# Fitting a nanobody to the sheet of ribosomal protein bS6

The surface this nanobody covers is a stretch of β-sheet and adjoining loops, where hydrophobic side chains lie among charged ones. It belongs to the small ribosomal subunit protein bS6 from Clostridia.

The target sequence: MDKYEILYIIRCDVEDDRKNAIVEKFENLVGTLGGTVDTLDKWGLKKFAYEIGKQNEGYYVLMNVTCSKEAQAEIDRQMRNDETILRQMIIKK

The starting nanobody: QVQLVESGGGLVQVGGSLRLSCVVSGSLSSFYDMGWYRQAPGKRREMVADIMFTGETAYAGSVKGRFTISRDNAKKTSYLQMNNVKPEDTGVYYCRLDAKYDYWGQGTQVTVSS

Predicted structure:
């Protein structure tokens, strides 16, 4: 089990209720994969320094998690395949 | 709490060089971008250079080729190397850190003299 810092960005054109559901989805995914969400911090809407996919802003969510390397890889894979996720970034601590 | 402390400002002759530093203290996520902005008297604060947590950089057109931004993540420090300075580079230079919130330093004066 290692500690990871995950920052992911939800499309700004997703409705607030759906943004909350997406946050809950990935929080629950950590648990399903045998990990623990140590902290979850919704940074909210932030403008990009540079345009991403014709978008100038997104909804940022920071998670600190404790999980296996395999769990982290699966979380990353599911975020990549989720059309509502513009970008995700993961740093091992 | 997050604090930014600039240093390295001062008087520099036209064509000369100066290096600004910004040291970040306090608790932060690993995901923060840093930058330098400047403000001349009677003018709006303008972007000079940005450096992303990935190391990616961007520059204002007026400083491209003359200024270089860099960062040292272990020291939580950004640097602005100012080469071939011109009178129009005179102003107060502010360090910026962009994370959950925007953070700004107090500013450091750079004065370019002939």
């Amino acid at each position: 089990m290692d500690k990871y810092e995950i920052l992911y960005i939800i499309r700004c054109d997703v409705e607030d209720d759906r943004k909350n559901a997406i946050v809950e989805k990935f929080e629950n995914l950590v648990g399903t994969l045998g990990g623990t969400v140590d902290t979850l911090d919704k940074w909210g809407l932030k403008k990009f320094a540079y345009e991403i996919g014709k978008q100038n802003e997104g909804y940022y969510v920071l998670m600190n998690v404790t999980c296996s390397k395999e769990a982290q890889a699966e979380i990353d894979r599911q975020m990549r395949n989720d059309e509502t996720i513009l970008r995700q970034m993961i740093i091992k601590k | 709490q997050v604090q930014l402390v600039e240093s390295g400002g001062g008087l520099v002759q036209v064509g000369g060089s100066l290096r600004l530093s910004c040291v970040v203290s306090g608790s932060l996520s690993s995901f923060y971008d840093m930058g330098w902005y400047r403000q001349a008297p009677g003018k709006r604060r303008e972007m000079v250079a940005d450096i992303m947590f990935t190391g990616e950089t961007a520059y204002a057109g007026s400083v491209k080729g003359r200024f270089t931004i860099s960062r040292d993540n272990a020291k939580k420090t950004s640097y602005l190397q100012m080469n071939n300075v011109k009178p129009e580079d005179t102003g107060v230079y502010y360090c910026r850190l962009d994370a959950k919130y925007d953070y700004w330093g107090q500013g450091t004066q750079v004065t370019v003299s002939s």

Numbering runs sequentially along each chain and follows no antibody scheme. Every mutation is in the binder, within its three binding loops, CDR1, CDR2 and CDR3. All structures and effects on binding are computed predictions, not measurements.

## The three loops on the sheet

Ser29 in CDR1 rests against target Leu62. Is predicted binding enhanced by Ser29His?

No, it is diminished. The histidine keeps that contact and reaches target Trp43 as well, so the contacts alone do not explain the decline.

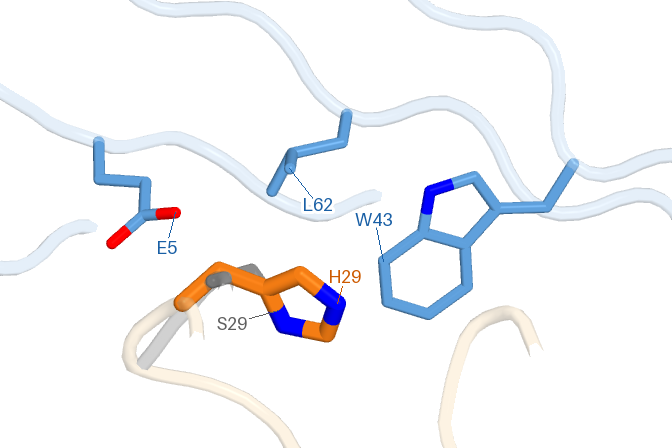
Ser29His beside target Glu5, Trp43 and Leu62, with the old side chain gray, the new one orange and target residues blue. These views use one predicted model apiece and draw its polar contacts as dashes; the description keeps to bonds found in a majority of the models.

Binder Ser30 hydrogen-bonds to target Glu5, Asp50 grazes target Tyr50, and Lys100 lies against target Trp43 while forming a salt bridge with Asp41. Would dropping Ser30His/Asp50Asn/Lys100Tyr mean missing a better binder?

No, predicted binding declines sharply, and the variant cannot be placed reliably. Losing the serine hydroxyl or the lysine charge may matter, but this step cannot separate the three mutations.

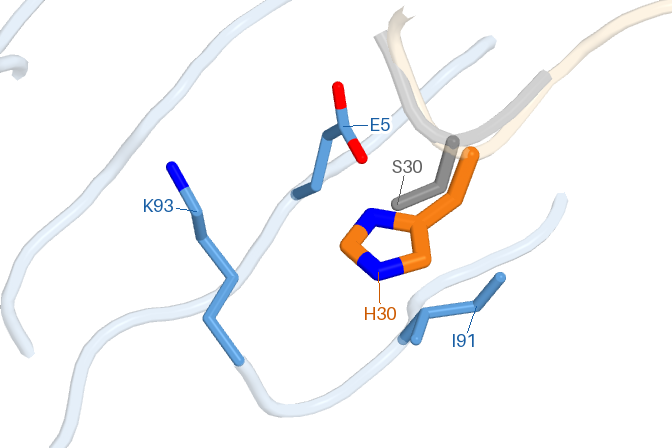
Ser30His with target Glu5, Ile91 and Lys93.

Binder Phe31 covers target Glu5, Leu7, Leu62, Met89 and Ile91. Phe53 meets target Met89, Thr57 brushes target Tyr50, and Ala99 makes a backbone hydrogen bond to target Lys46. What should we expect of Phe31Ser/Phe53His/Thr57Ser/Ala99Asp?

Binding is likely much impaired, and no dependable pose emerges. Making two phenylalanines polar plausibly strips hydrophobic cover from the sheet.

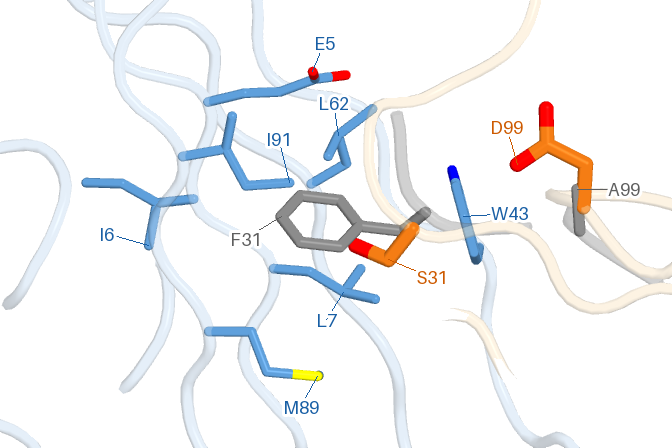
Phe31Ser and Ala99Asp laid onto the earlier pose, near target Leu7, Trp43, Met89 and Ile91.

## CDR3 and the strand bearing target Lys46

In CDR2, Thr57 skims target Tyr50 and Ala58 sits against it. In CDR3, Asp98 forms a salt bridge with target Lys46, and Ala99 bonds to that lysine through the backbone. Does Thr57Tyr/Ala58Tyr/Asp98Glu/Ala99Glu enhance modelled binding?

Yes, and it replaces the starting design as the running best. Tyr58 lies against target Tyr50, while Tyr57 finds no steady partner. Glu98 keeps the salt bridge, and Glu99 keeps the backbone bond and adds contact with target Trp43. Binder Lys100 gains a backbone bond to target Lys46, and Asp50 a hydrogen bond to target Tyr50. Both loops may be better seated, though no single mutation can be credited.

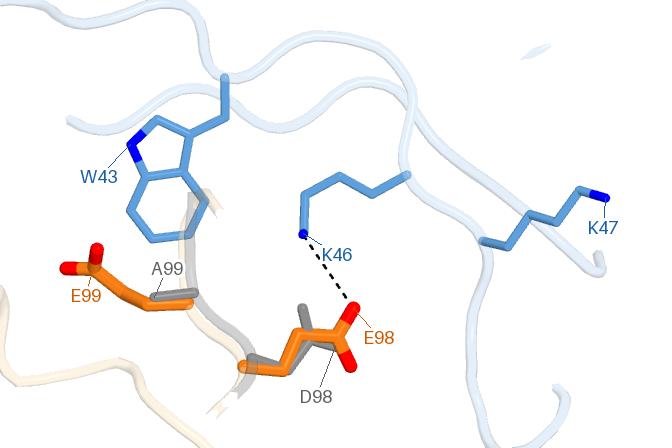
Ala99Glu and Asp98Glu with target Trp43, Lys46 and Lys47.

The new Glu98 pairs with target Lys46. Would we lose a better binder by passing over Glu98Leu?

No, predicted binding falls steeply, with no trustworthy pose. Leucine cannot form a salt bridge, which suggests that this particular design depends on one here.

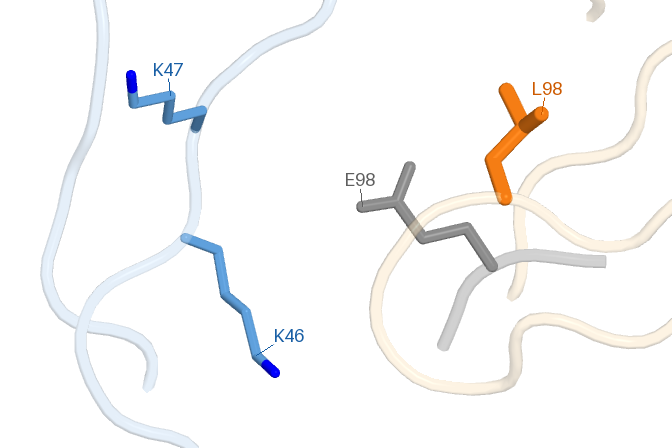
Glu98Leu with target Lys46 and Lys47.

Binder Phe31 now spans target Glu5, Ile6, Leu7, Leu62, Met89 and Ile91. Glu99 meets target Trp43 and Lys46, and Tyr101 in CDR3 has no stable contact. How should Phe31Leu/Glu99Ala/Tyr101Asp compare with the running best?

Binding is likely improved, and all three mutations carry forward. Leu31 keeps the same patch except Leu62 and adds a backbone bond to target Glu5. Ala99 retains both contacts, so they do not need glutamate, and Asp101 only grazes target Lys46. Binder Asp33 gains a hydrogen bond to target Tyr60 and Met52 reaches target Ile52, while binder Ser30 and Asp50 each lose a hydrogen bond. The gain may reflect a resettling of the whole interface.

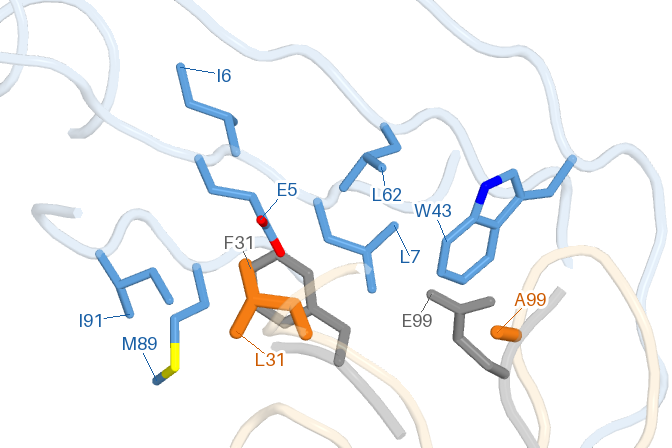
Phe31Leu and Glu99Ala with target Glu5, Leu7, Trp43, Met89 and Ile91.

## CDR1 and CDR2 over the hydrophobic patch

Phe53 in CDR2 now nestles among target Leu7, Ile9, Tyr60, Gln88 and Met89. Is computed binding strengthened by Phe53Val?

No, it is greatly weakened. Valine only brushes target Met89, and binder Leu31 loses its backbone bond. Although hydrophobic, valine seems too short to fill the ring's place.

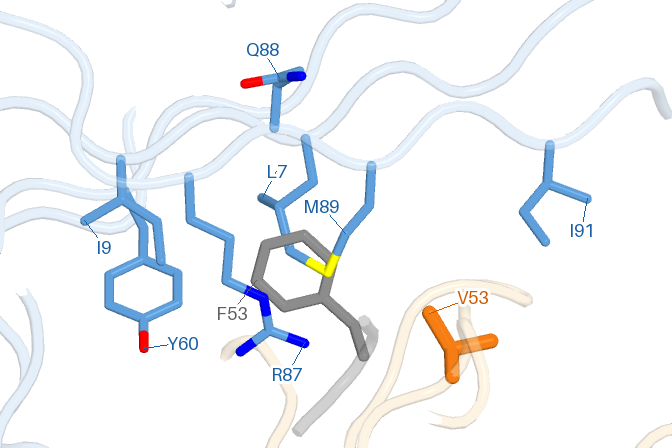
Phe53Val with target Leu7, Ile9, Tyr60, Gln88 and Met89.

Alongside that same Phe53, binder Thr54 leans on target Arg87, while Asp33 in CDR1 bonds to target Tyr60. Would discarding Asp33Glu/Phe53Thr/Thr54Pro cost us a better binder?

No, expected binding drops heavily. Thr53 retains only target Met89, Glu33 loses the hydrogen bond, and Pro54 has no lasting contact. CDR1 also loses its backbone bonds to target Glu5. Removing the ring could account for much of this, as in the previous step.

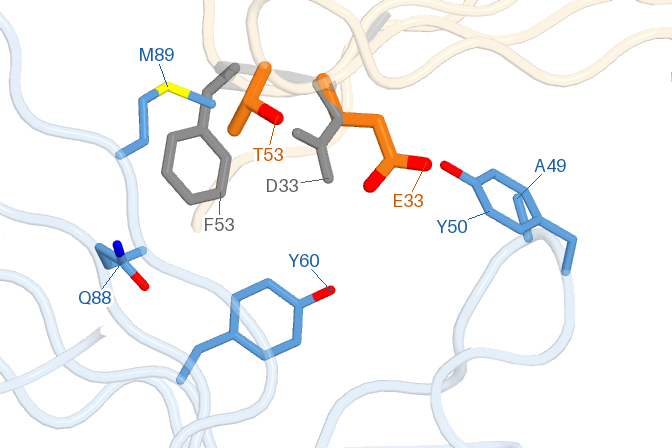
Phe53Thr and Asp33Glu near target Tyr50, Tyr60 and Met89, with the old binder laid onto the new pose.

Binder Ser29 lightly touches target Glu5, Trp43 and Leu62, Leu31 fills the patch around target Leu7, and Glu56 in CDR2 forms a salt bridge with target Arg87. What is the outlook for Ser29Thr/Leu31Ala/Glu56Asn?

Binding is predicted to be far poorer. Thr29 rests on target Leu62, but Ala31 reaches only target Leu7, and neutral Asn56 scarcely meets the arginine. Lost packing and lost charge pairing may both contribute.

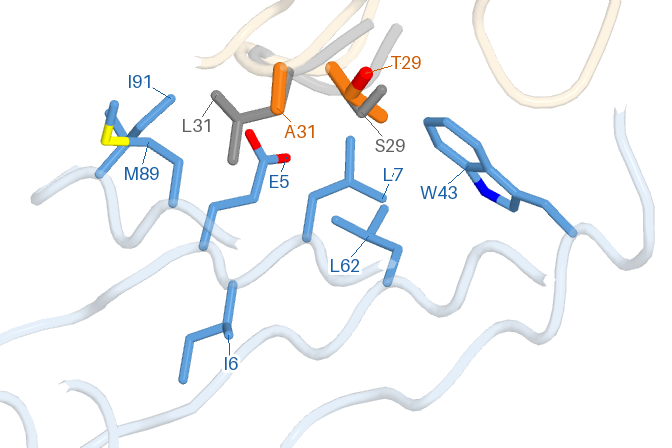
Leu31Ala and Ser29Thr with target Glu5, Leu7, Leu62 and Ile91.

Binder Leu31 and Phe53 cover the sheet, while Asp50 and Met52 touch the target loop at Ala49 and Ile52, respectively. Does Leu31Gly/Asp50Gly/Met52Gln/Phe53Tyr enhance predicted binding?

No, it is severely diminished, and the binder's placement is uncertain. Two glycines remove side chains and may loosen the loops, so this says little about tyrosine alone at position 53.

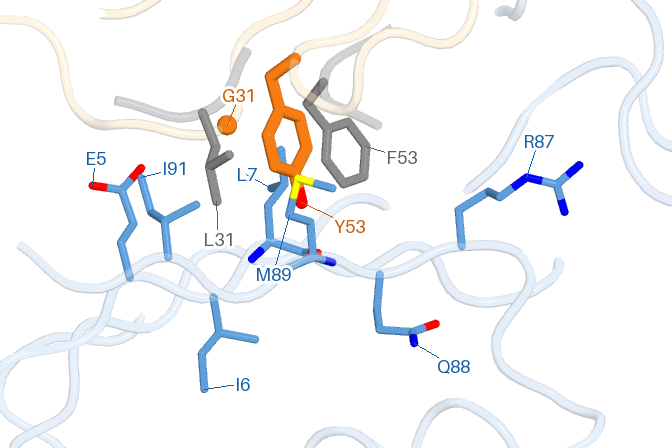
Leu31Gly and Phe53Tyr laid onto the earlier pose, near target Leu7, Arg87, Met89 and Ile91.

Now take just binder Met52, which contacts target Ile52. Would leaving out Met52Gln mean overlooking an improvement?

No, modelled binding declines. Glutamine trades that contact for a hydrogen bond to target Tyr60, which apparently does not repay the lost nonpolar packing.

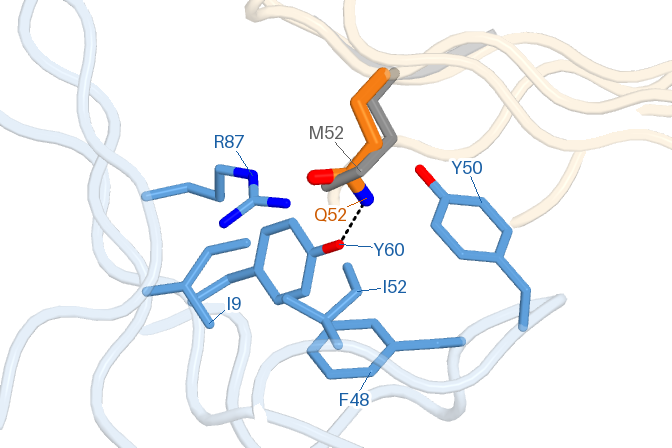
Met52Gln with target Tyr50, Ile52 and Tyr60.

With methionine still against target Ile52 in the running best, what should Met52Trp do?

It likely impairs binding greatly. Yet tryptophan touches target Ile9, Phe48, Tyr50, Ile52 and Arg87 and hydrogen-bonds to that tyrosine. These contacts do not explain the result, though a rigid ring may fit less comfortably than flexible methionine.

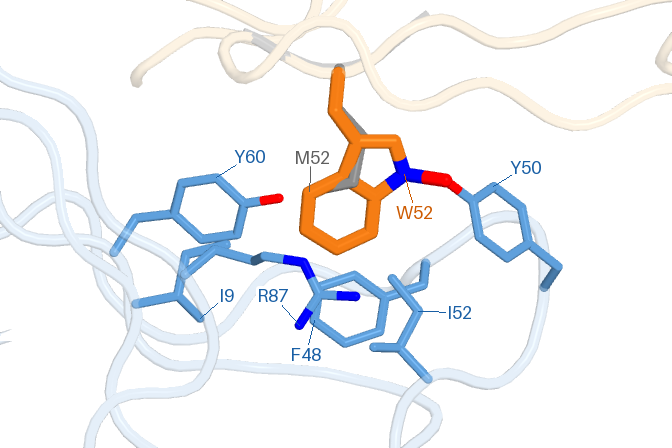
Met52Trp with target Ile9, Phe48, Tyr50, Ile52 and Arg87.

Binder Ser30 makes a backbone bond to target Glu5, Asp33 bonds to target Tyr60, and Phe53 fills its site on the sheet. Is expected binding raised by Ser30Asp/Asp33Asn/Phe53Gly?

No, it is much lower. Asp30 gains a salt bridge with target Lys93 but sits near the like charge of target Glu5. Asn33 loses its partner, and Gly53 hardly reaches the target. One new ion pair probably cannot offset all this.

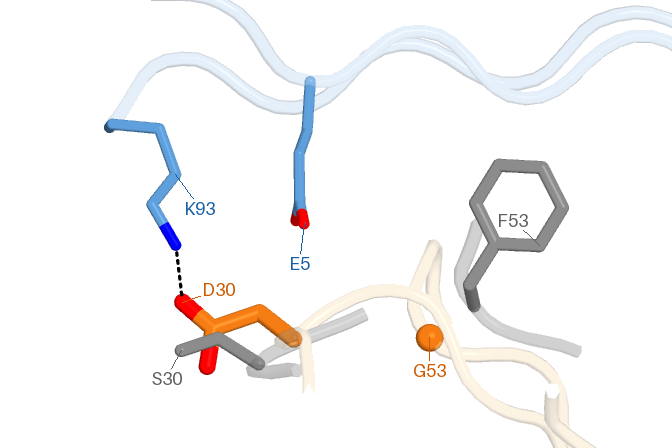
Phe53Gly and Ser30Asp with target Glu5 and Lys93, the old binder laid onto the new pose.

In CDR1, Ser30 and Leu31 both bond to target Glu5, the leucine covers the hydrophobic patch, and Asp33 holds target Tyr60. Would setting aside Ser30Val/Leu31Ser/Asp33Arg forfeit a better binder?

No, computed binding deteriorates sharply, leaving no credible pose. Shrinking a hydrophobic anchor and reversing a charge are both plausible causes.

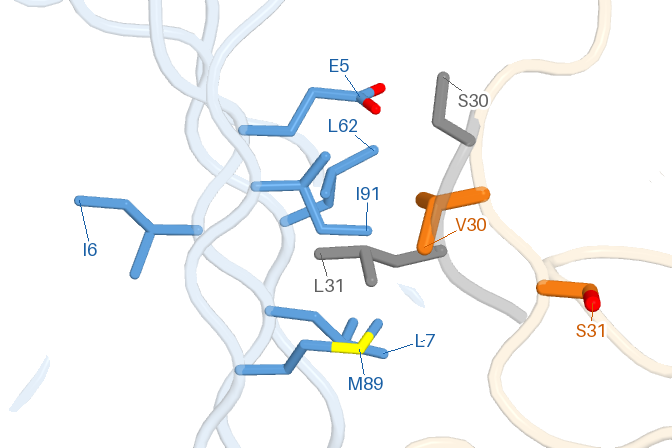
Leu31Ser and Ser30Val with target Glu5, Leu7, Met89 and Ile91.

## Around target Trp43, Lys46 and Arg87

Binder Ala99 sits against target Trp43 and makes its backbone bond to target Lys46. How should Ala99Pro fare?

Binding is likely far weaker. Proline touches target Trp43, Lys46 and Tyr60, but the backbone bond disappears, as does the one from binder Leu31. Proline has no amide hydrogen and restricts the backbone, and either could spoil the pairing.

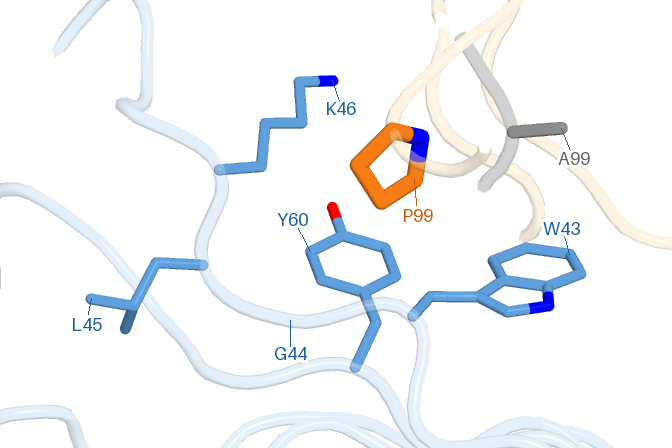
Ala99Pro with target Trp43, Lys46 and Tyr60.

Binder Phe53 lies on the sheet around target Met89, Thr54 meets target Arg87, and Asp102 in CDR3 forms a salt bridge with target Lys46. Does Phe53Val/Thr54Glu/Asp102Tyr improve predicted binding?

No, it is greatly reduced, and no pose is convincing. Phe53Val is damaging even alone, and losing the salt bridge may add to the harm.

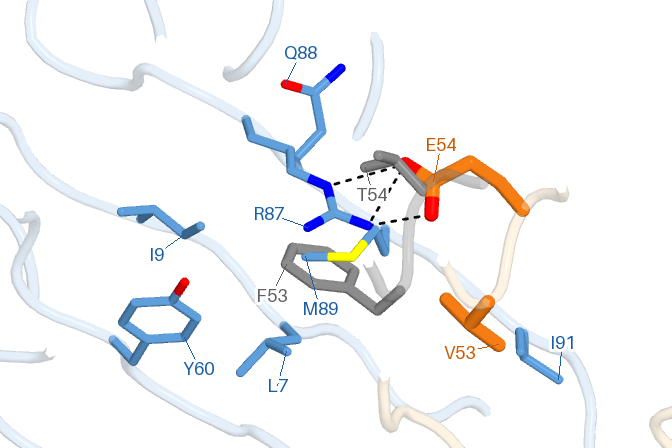
Phe53Val and Thr54Glu with target Leu7, Tyr60, Arg87 and Met89.

In the running best, binder Glu98 only grazes target Trp43 and Lys47. Would skipping Glu98Leu here mean missing a better binder?

Yes, it is predicted to bind better and is kept. Leu98 lies against target Lys46, perhaps along the lysine's hydrocarbon stem, while binder Asp50 loses contact with target Ala49. In the earlier design this mutation removes a salt bridge, but here Glu98 has none to lose. Binder Asp102 pairs with that lysine going into this step, which may free position 98 for packing.

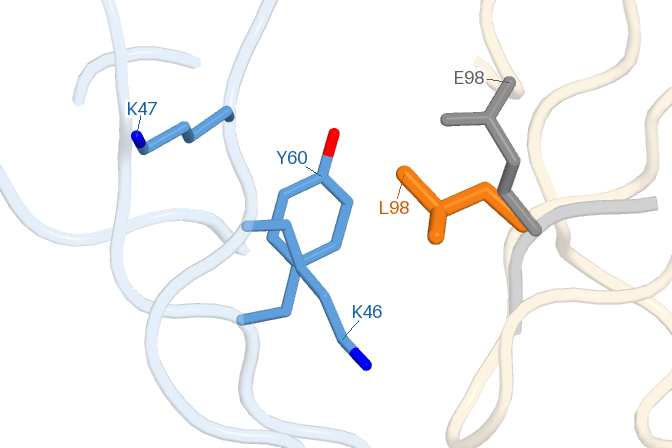
Glu98Leu with target Lys46, Lys47 and Tyr60.

## The whole interface

That step gives the overall best design, Phe31Leu/Thr57Tyr/Ala58Tyr/Asp98Leu/Tyr101Asp relative to the start. Its interface is confidently modelled, and it is predicted to bind far better than the starting nanobody.

Its sequence: QVQLVESGGGLVQVGGSLRLSCVVSGSLSSLYDMGWYRQAPGKRREMVADIMFTGEYYYAGSVKGRFTISRDNAKKTSYLQMNNVKPEDTGVYYCRLLAKDDYWGQGTQVTVSS

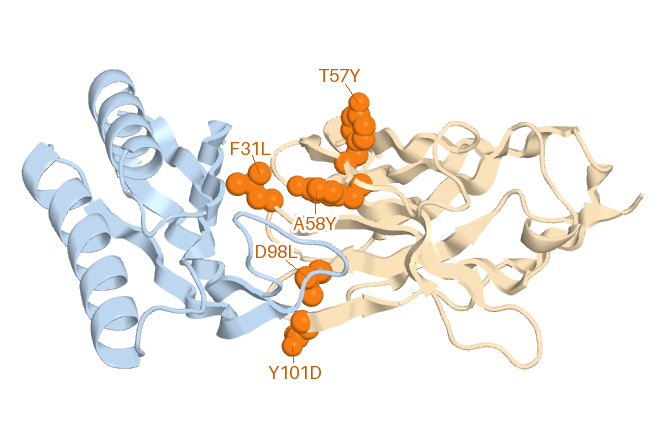
The final complex, with the target pale blue, the binder pale orange and side chains that differ from the start as orange spheres.

The predictions favor two hydrophobic anchors on the sheet: leucine at binder position 31, over target Leu7, Met89 and Ile91, and phenylalanine at 53, reaching target Ile9 and Tyr60. Beside the target's loop they prefer methionine at 52 to glutamine or tryptophan, and accept tyrosine at 58 against target Tyr50.

Around these anchors, the favored design keeps backbone bonds from binder Ser30 and Leu31 to target Glu5, and from Ala99 and Lys100 to target Lys46. It pairs Asp33 with target Tyr60, Glu56 with target Arg87, and Lys100 with target Asp41. Position 98 depends on its setting, favoring an acid while it bridges to target Lys46 and leucine once that bridge is gone.

The predictions argue against small or polar replacements for the anchors, proline at 99, and bulky rings at 29 or 52, even when those rings touch more of the target.